Target, a DUF6265 domain-containing protein: MEKKRWFNSSLVLLLLSLSYSLPAYSQARAADAYMLNKLNGTWVMSTRRSTIIETWTQQNDSTWTGKTWRVVKNDSTLQQSVMLVKRGEELFFIPEYEGDPGHPARLKLRVLKPIGFVAEDLANDFPKKITYRFKDDRHLDARVEGARDGTIQEYIFNYQKQ

Starting minibinder, 83 residues: MDIDELVERLLAAVKSGKREAESEVGGVRVRLRDNGDGFISITIARANDPNEKTARVPRKDFTTQTVDLALNALDRFLAAQRQ

Modelled complex:
Amino acid sequence: MEKKRWFNSSLVLLLLSLSYSLPAYSQARAADAYMLNKLNGTWVMSTRRSTIIETWTQQNDSTWTGKTWRVVKNDSTLQQSVMLVKRGEELFFIPEYEGDPGHPARLKLRVLKPIGFVAEDLANDFPKKITYRFKDDRHLDARVEGARDGTIQEYIFNYQKQ
Amino acid sequence: MDIDELVERLLAAVKSGKREAESEVGGVRVRLRDNGDGFISITIARANDPNEKTARVPRKDFTTQTVDLALNALDRFLAAQRQ
């Protein structure tokens, strides 16, 4: 039986501005939270079976709320709600999944730059790491990854801004 | 018939006890395989191209939505082959 492992060096090379993050350079500073305002608005990805819509709204200086919807024909289903919060000197990505309210994940932002952010909770199997990369003002890639039974699993959302 | 409908038919065959099912629609080959290792593999390629791409979906998280996301990634591979 063969396990598929994640390849840090390959991912790091593709996200060069994020890949050189040494501990001193990789911190997500609370003072940089304003960079999260690039999320605000509506992001759309068309798939074979649906339209995936992720909306972000800044609630105040310390809080952004994200919602991800799956749309099939005229039916919209909420998939995930996220609180992205500044608390003291730290930033957290806190997803809530429909049907699982008693299992909150709390991922700490490790990288926050104009080109995107990375949030992690290395104690989780899945999700372990979430990456948002702004390719430009109208294109956003979101990646959710972790380990399941020792094998790296990932889901990638290629969004365009509405 | 399109690729999405073909995937559903192949999925039904794998769920009925076959380890693997493969077919073709619109010049695209599609294969589903349950190796018993906790994953179901979805493999896609253009019919006359030996280069394949496989997406692996955990059996415990094998849903309409996770299959759709896997197919989206495979569609990007197919688009790149036209270049």

The site spans several target strands and nearby loops, mixing hydrophobic side chains (Met45, Ile52, Tyr155, Phe157) with arginines (Arg48, Arg49, Arg70). The binder meets it mainly through helix 2. All structures and binding changes here are computed, and none is measured in a laboratory. Each variant is compared with the parent sequence, the best design up to that point.

## Position 65

Is Q65I predicted to enhance affinity, reduce it, or leave it alone?

It is predicted to enhance affinity. In helix 2, the binder's Gln65 lies against target Arg70 and hydrogen-bonds to target Gln79. Isoleucine gives up that bond but stays beside Gln79 and reaches the target's Ile52, suggesting that hydrophobic contact is worth more here. The swap is carried forward.

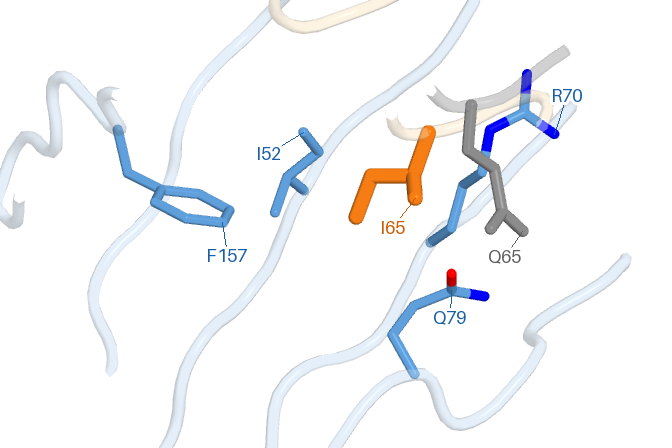
Q65I near target Ile52, Arg70, Gln79 and Phe157, with the old side chain gray, the new one orange and target residues blue. Each close-up shows one of several predicted models, with close polar atoms joined by dashes; the discussion ignores those that don't recur across predictions.

## Positions 37 and 68

What consequence does D37N+D68G have for modelled binding?

Modelled binding becomes much weaker, and the binder cannot be placed reliably. Its loop residue Asp37 only grazes target Thr151, whereas its Asp68, in helix 2, contacts the target's Thr47, hydrogen-bonds to Ser50 and forms a salt bridge with Arg70. Glycine removes that side chain and may loosen the helix, though the two swaps are not separated.

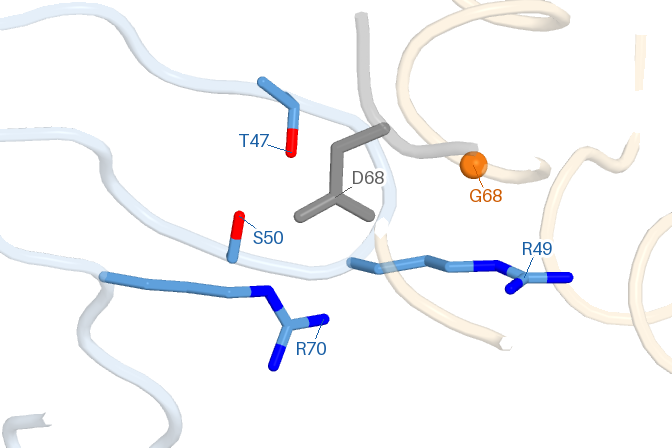
D68G, overlaid on the parent's pose, with target Thr47, Arg49, Ser50 and Arg70.

## Positions 58 and 68

Is P58D+D68H likely to gain or lose affinity?

A large loss is predicted, with no dependable binding arrangement. The binder's Pro58, in strand 4, only brushes target Gln153 and Tyr155. Histidine may fit poorly where the binder's Asp68 sits, but losing the proline could also contribute.

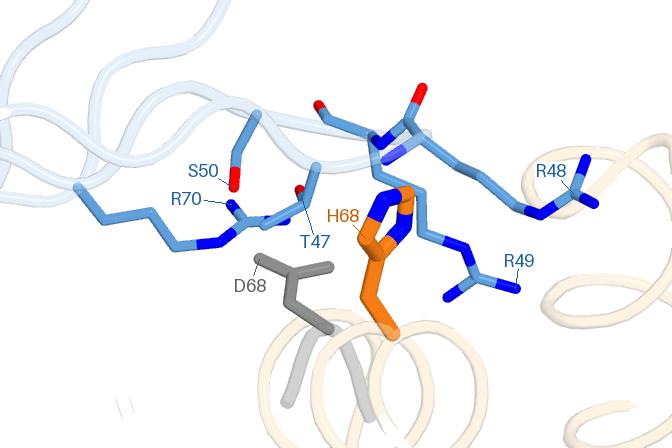
D68H, overlaid on the parent's pose, with target Thr47, Arg48, Arg49, Ser50 and Arg70.

## Positions 39 and 69

Would you expect F39Y+L69Y to be affinity-enhancing, affinity-reducing or neutral?

It is predicted to be strongly affinity-reducing, leaving the binder's placement uncertain. Binder Phe39, in strand 3, rests on target Arg148, Thr151 and Gln153, while binder Leu69 nestles among target Met45, Ile52, Tyr155 and Phe157. That hydrophobic patch may not accommodate tyrosine's bulk and hydroxyl, although neither swap is tested alone.

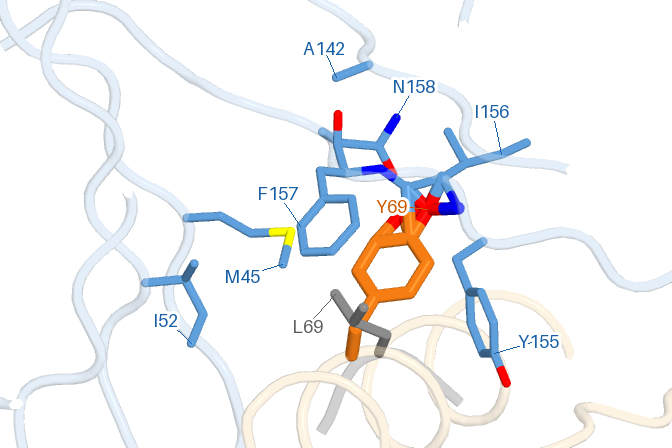
L69Y with target residues including Met45, Ile52, Tyr155 and Phe157.

## Position 76

What does R76A do to predicted binding?

Predicted binding weakens. The binder's Arg76, in helix 2, sits near the like charge of target Lys135 but also leans on target Asn158. Alanine makes no lasting contact, and binder Asn72 loses its hydrogen bond to Asn158. The lost contacts apparently outweigh any relief from repulsion.

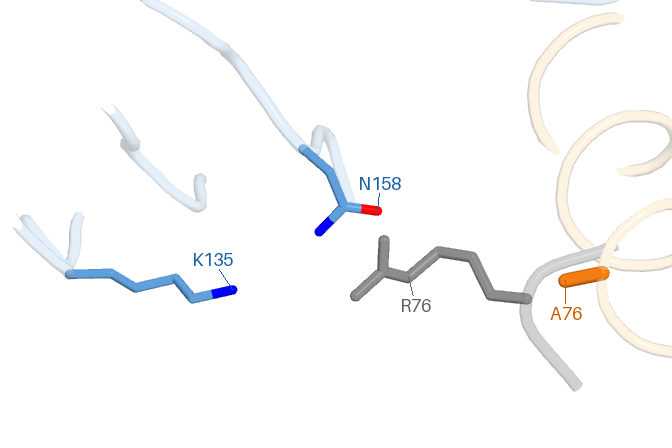
R76A with target Lys135 and Asn158.

## Position 62

Should F62Y be expected to gain or lose affinity?

Probably neither, as computed affinity holds about level. The binder's loop residue Phe62 has no consistent target contact, and tyrosine merely skims target Arg49, so the added hydroxyl seems to offer little. The swap is not kept.

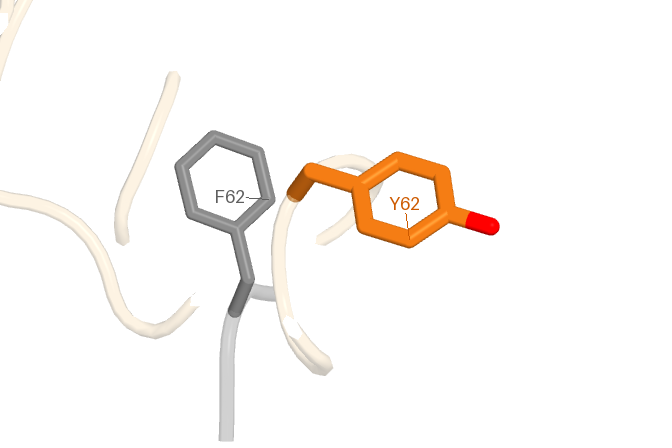
F62Y, with no target residue near enough to draw.

## Position 71

Does L71V count as enhancing, reducing or neutral for predicted affinity?

It reduces predicted affinity. Both leucine and valine touch target Arg49 from helix 2, but the binder shifts, and its Ile3 and Asp4 lose contact with target Arg48. Valine is shorter and branches close to the backbone, which may change how the helix sits.

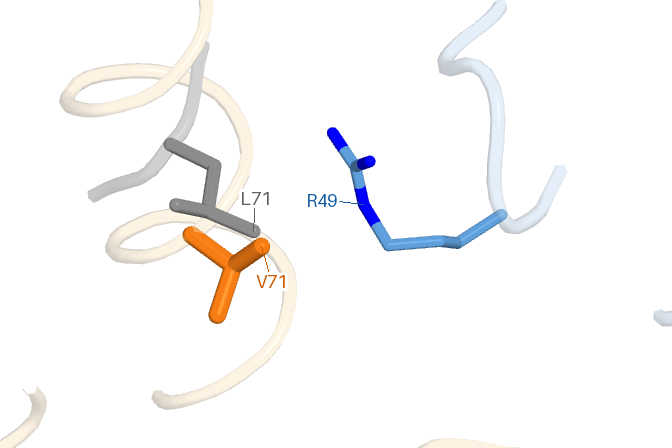
L71V with target Arg49.

## Position 72

How does modelled binding respond to N72W?

Modelled binding becomes far weaker, and no trustworthy complex emerges. From helix 2, the binder's Asn72 touches target Met45 and hydrogen-bonds to target Asn158. Tryptophan is probably too large for that space.

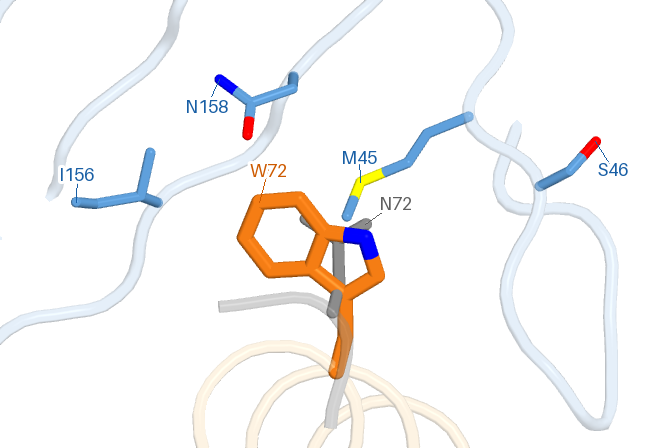
N72W with target Met45, Ser46, Ile156 and Asn158.

## Positions 61 and 74

Is affinity likely to rise or fall with D61P+L74F?

It is predicted to rise greatly. The binder's loop residue Asp61 hardly reaches target Arg148, whereas proline lies against target Tyr97 and Phe126. The binder repositions, bringing its Pro58 onto Phe126 too and giving its Arg56 a backbone hydrogen bond to target Tyr155.

Neither leucine nor phenylalanine at binder position 74, in helix 2, steadily contacts the target. Proline against aromatic rings is a plausible explanation, but Phe74 could help from within the binder. Both swaps enter the parent sequence.

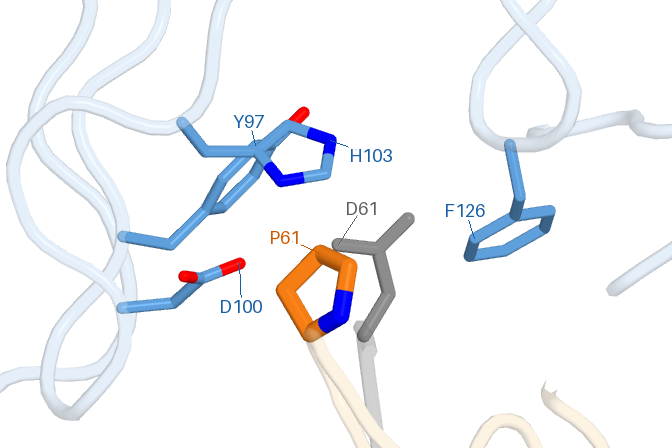
D61P, with the old binder overlaid on the new pose, beside target Tyr97, Asp100, His103 and Phe126.

## Position 68

Is D68A expected to enhance, reduce or preserve affinity?

It sharply reduces predicted affinity. The binder's Asp68 now forms salt bridges with target Arg49 and Arg70, while still engaging target Thr47 and Ser50. Alanine makes only glancing contact with target Ser50, Ile52 and Arg70, apparently putting too little in place of those interactions.

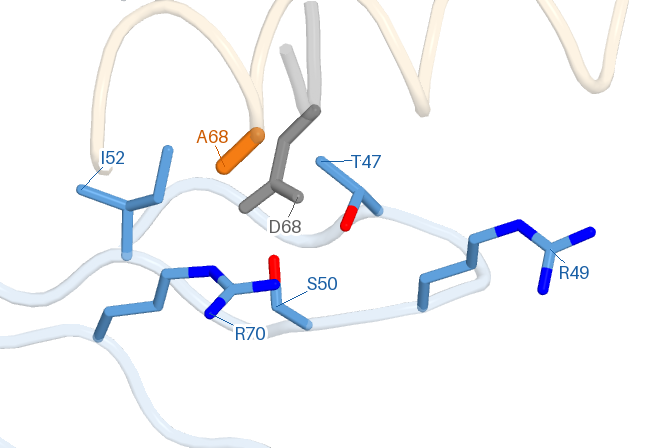
D68A with target Thr47, Arg49, Ser50, Ile52 and Arg70.

## Position 71 again

What consequence does L71Q have for predicted binding?

Essentially none is predicted, and the swap is not kept. Binder Leu71 rests on target Arg49, while glutamine only brushes it and neighboring Arg48. Close hydrophobic contact thus seems dispensable here. Valine's earlier cost may reflect its shape, though it arises in a different parent.

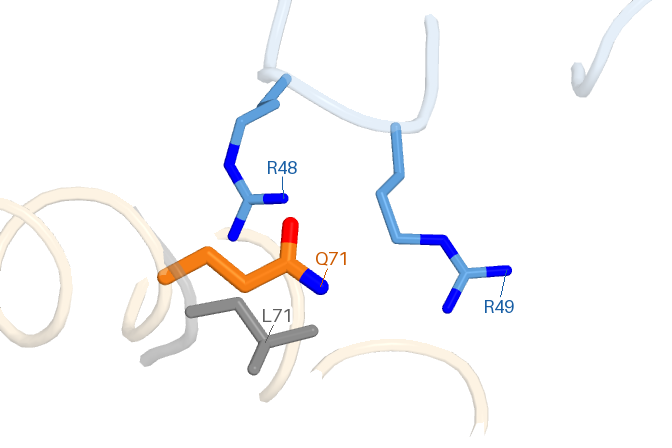
L71Q with target Arg48 and Arg49.

## Position 65 again

Is I65R likely to gain or lose affinity?

It is predicted to lose a great deal, and the binder finds no reliable position. Its Ile65 sits against target Ile52, Gln79 and Phe157. A long, charged arginine probably suits this partly hydrophobic pocket poorly.

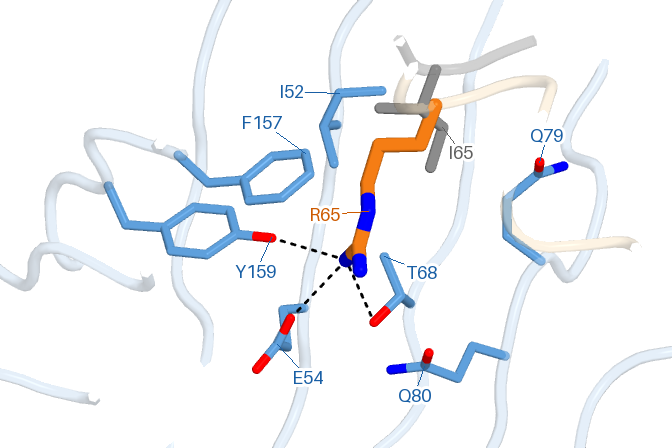
I65R with target residues including Ile52, Gln79 and Phe157.

## Position 72 again

How would you classify N72D: affinity-enhancing, affinity-reducing or neutral?

It is predicted to be affinity-enhancing. Binder Asn72 now touches target Thr47 and hydrogen-bonds to the backbone of target Arg48. Aspartate keeps both interactions and also lies against Arg48. A negative charge in nearly the same shape plausibly suits this arginine-bearing loop. The swap joins the parent sequence.

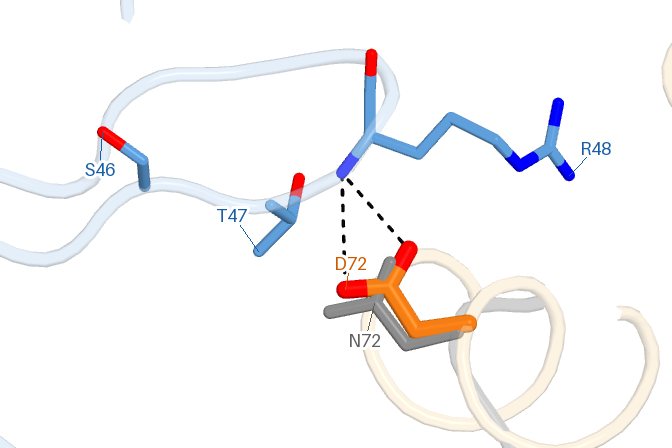
N72D with target Ser46, Thr47 and Arg48.

## Glutamate at position 72

What does D72E do to modelled binding?

Modelled binding weakens. Glutamate retains aspartate's contacts and even adds a salt bridge to target Arg49. However, binder Glu8 loses its own bridge to Arg49, and binder Asp4 trades target Arg48 for Arg49. The extra length may disturb the charge network, but the contacts do not clearly explain the loss.

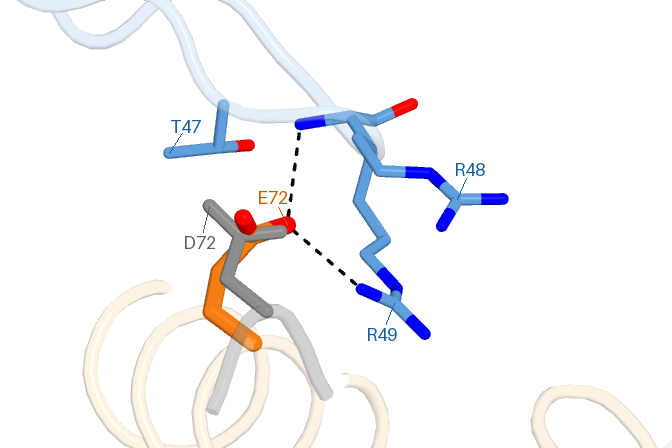
D72E with target Thr47, Arg48 and Arg49.

## Position 68 again

Would you expect D68I to gain or lose affinity?

Likely neither, since predicted affinity roughly holds. Isoleucine gives up aspartate's salt bridges and hydrogen bond but settles against target Ile52, Arg70 and Gln79. Nonpolar contact seems to compensate, which the smaller alanine cannot manage. The parent sequence keeps Asp68.

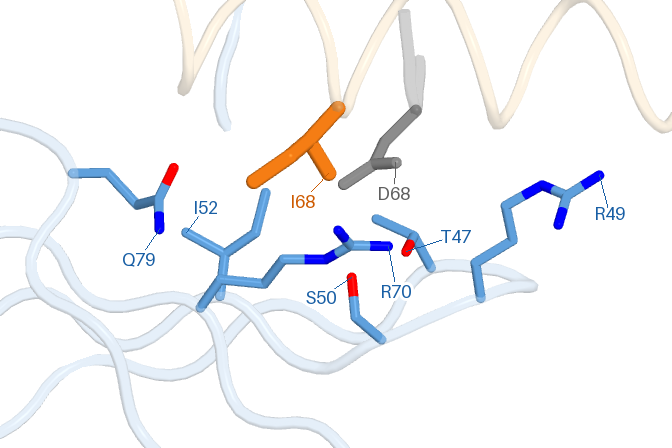
D68I with target Thr47, Arg49, Ser50, Ile52, Arg70 and Gln79.

## Positions 8 and 56

Is E8Q+R56Y enhancing, reducing or neutral for computed affinity?

It is computed to be about neutral, and neither swap is kept. In helix 1, replacing binder Glu8 removes a salt bridge to target Arg49. In strand 4, binder Tyr56 preserves arginine's contact with target Gln153 and backbone bond to target Tyr155, and also reaches target Arg148. The effects may be small or may cancel.

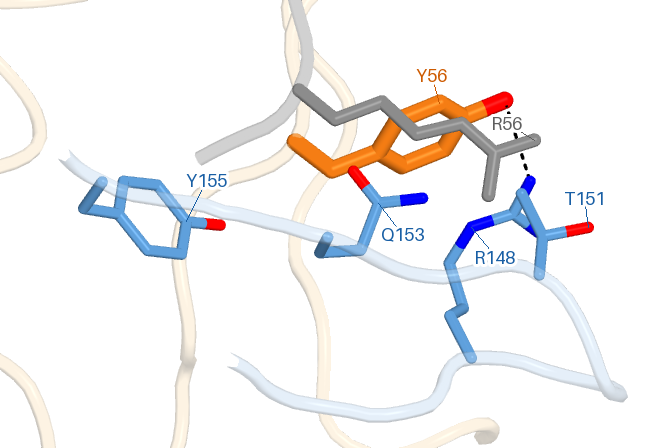
R56Y with target Arg148, Thr151, Gln153 and Tyr155.

## Positions 4 and 65

What consequence does D4Q+I65Y have for predicted binding?

Predicted binding becomes much weaker. Binder position 4, in helix 1, exchanges a salt bridge with target Arg48 for a hydrogen bond to Arg49. Binder Tyr65 leaves target Arg70 but adds hydrogen bonds to target Gln79 and Gln80, while binder Phe62 loses target Gln80 and Tyr97. The larger ring may crowd its neighbor, though the lost charge could matter too.

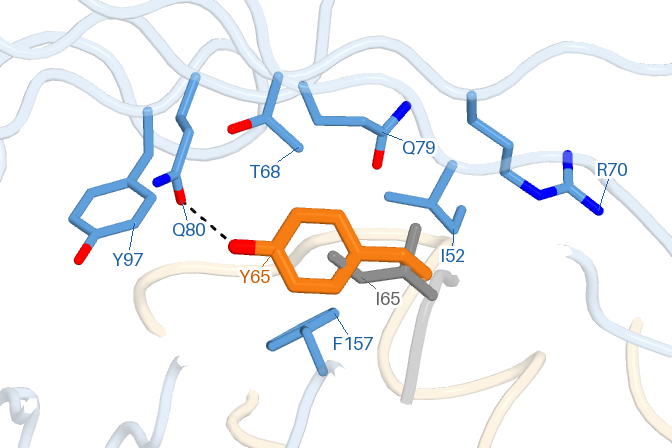
I65Y with target residues including Ile52, Gln79, Gln80 and Phe157.

## What the target wants

The best design carries D61P+Q65I+N72D+L74F and is predicted to bind far better than the start, through a confidently modelled interface.

Its sequence: MDIDELVERLLAAVKSGKREAESEVGGVRVRLRDNGDGFISITIARANDPNEKTARVPRKPFTTITVDLALDAFDRFLAAQRQ

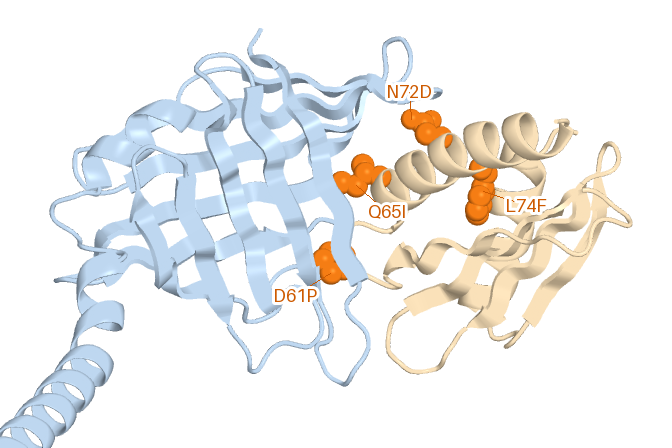
The final complex, with the target pale blue, the binder pale orange and side chains that differ from the start as orange spheres.

The predictions favor aliphatic side chains at binder positions 65 and 69, facing the target patch around Ile52 and Phe157. Nearby, binder Pro61 and Phe62 cover target Tyr97 and Phe126, although Pro61 shares its credit with Phe74. Strand 4 adds a backbone hydrogen bond to target Tyr155.

Toward the target's arginines, the favored design presents Asp4, Glu8, Asp68, Asp72 and Asp75. Binder position 72 does best with a short acid, and position 68 appears to need either aspartate's polar bonds or isoleucine's nonpolar contact. The predictions argue against alanine at 68 or 76, arginine at 65, valine at 71, and tryptophan or glutamate at 72. Tyrosine at 65 or 69 and glycine or histidine at 68 also look unfavorable, though each appears only alongside another swap.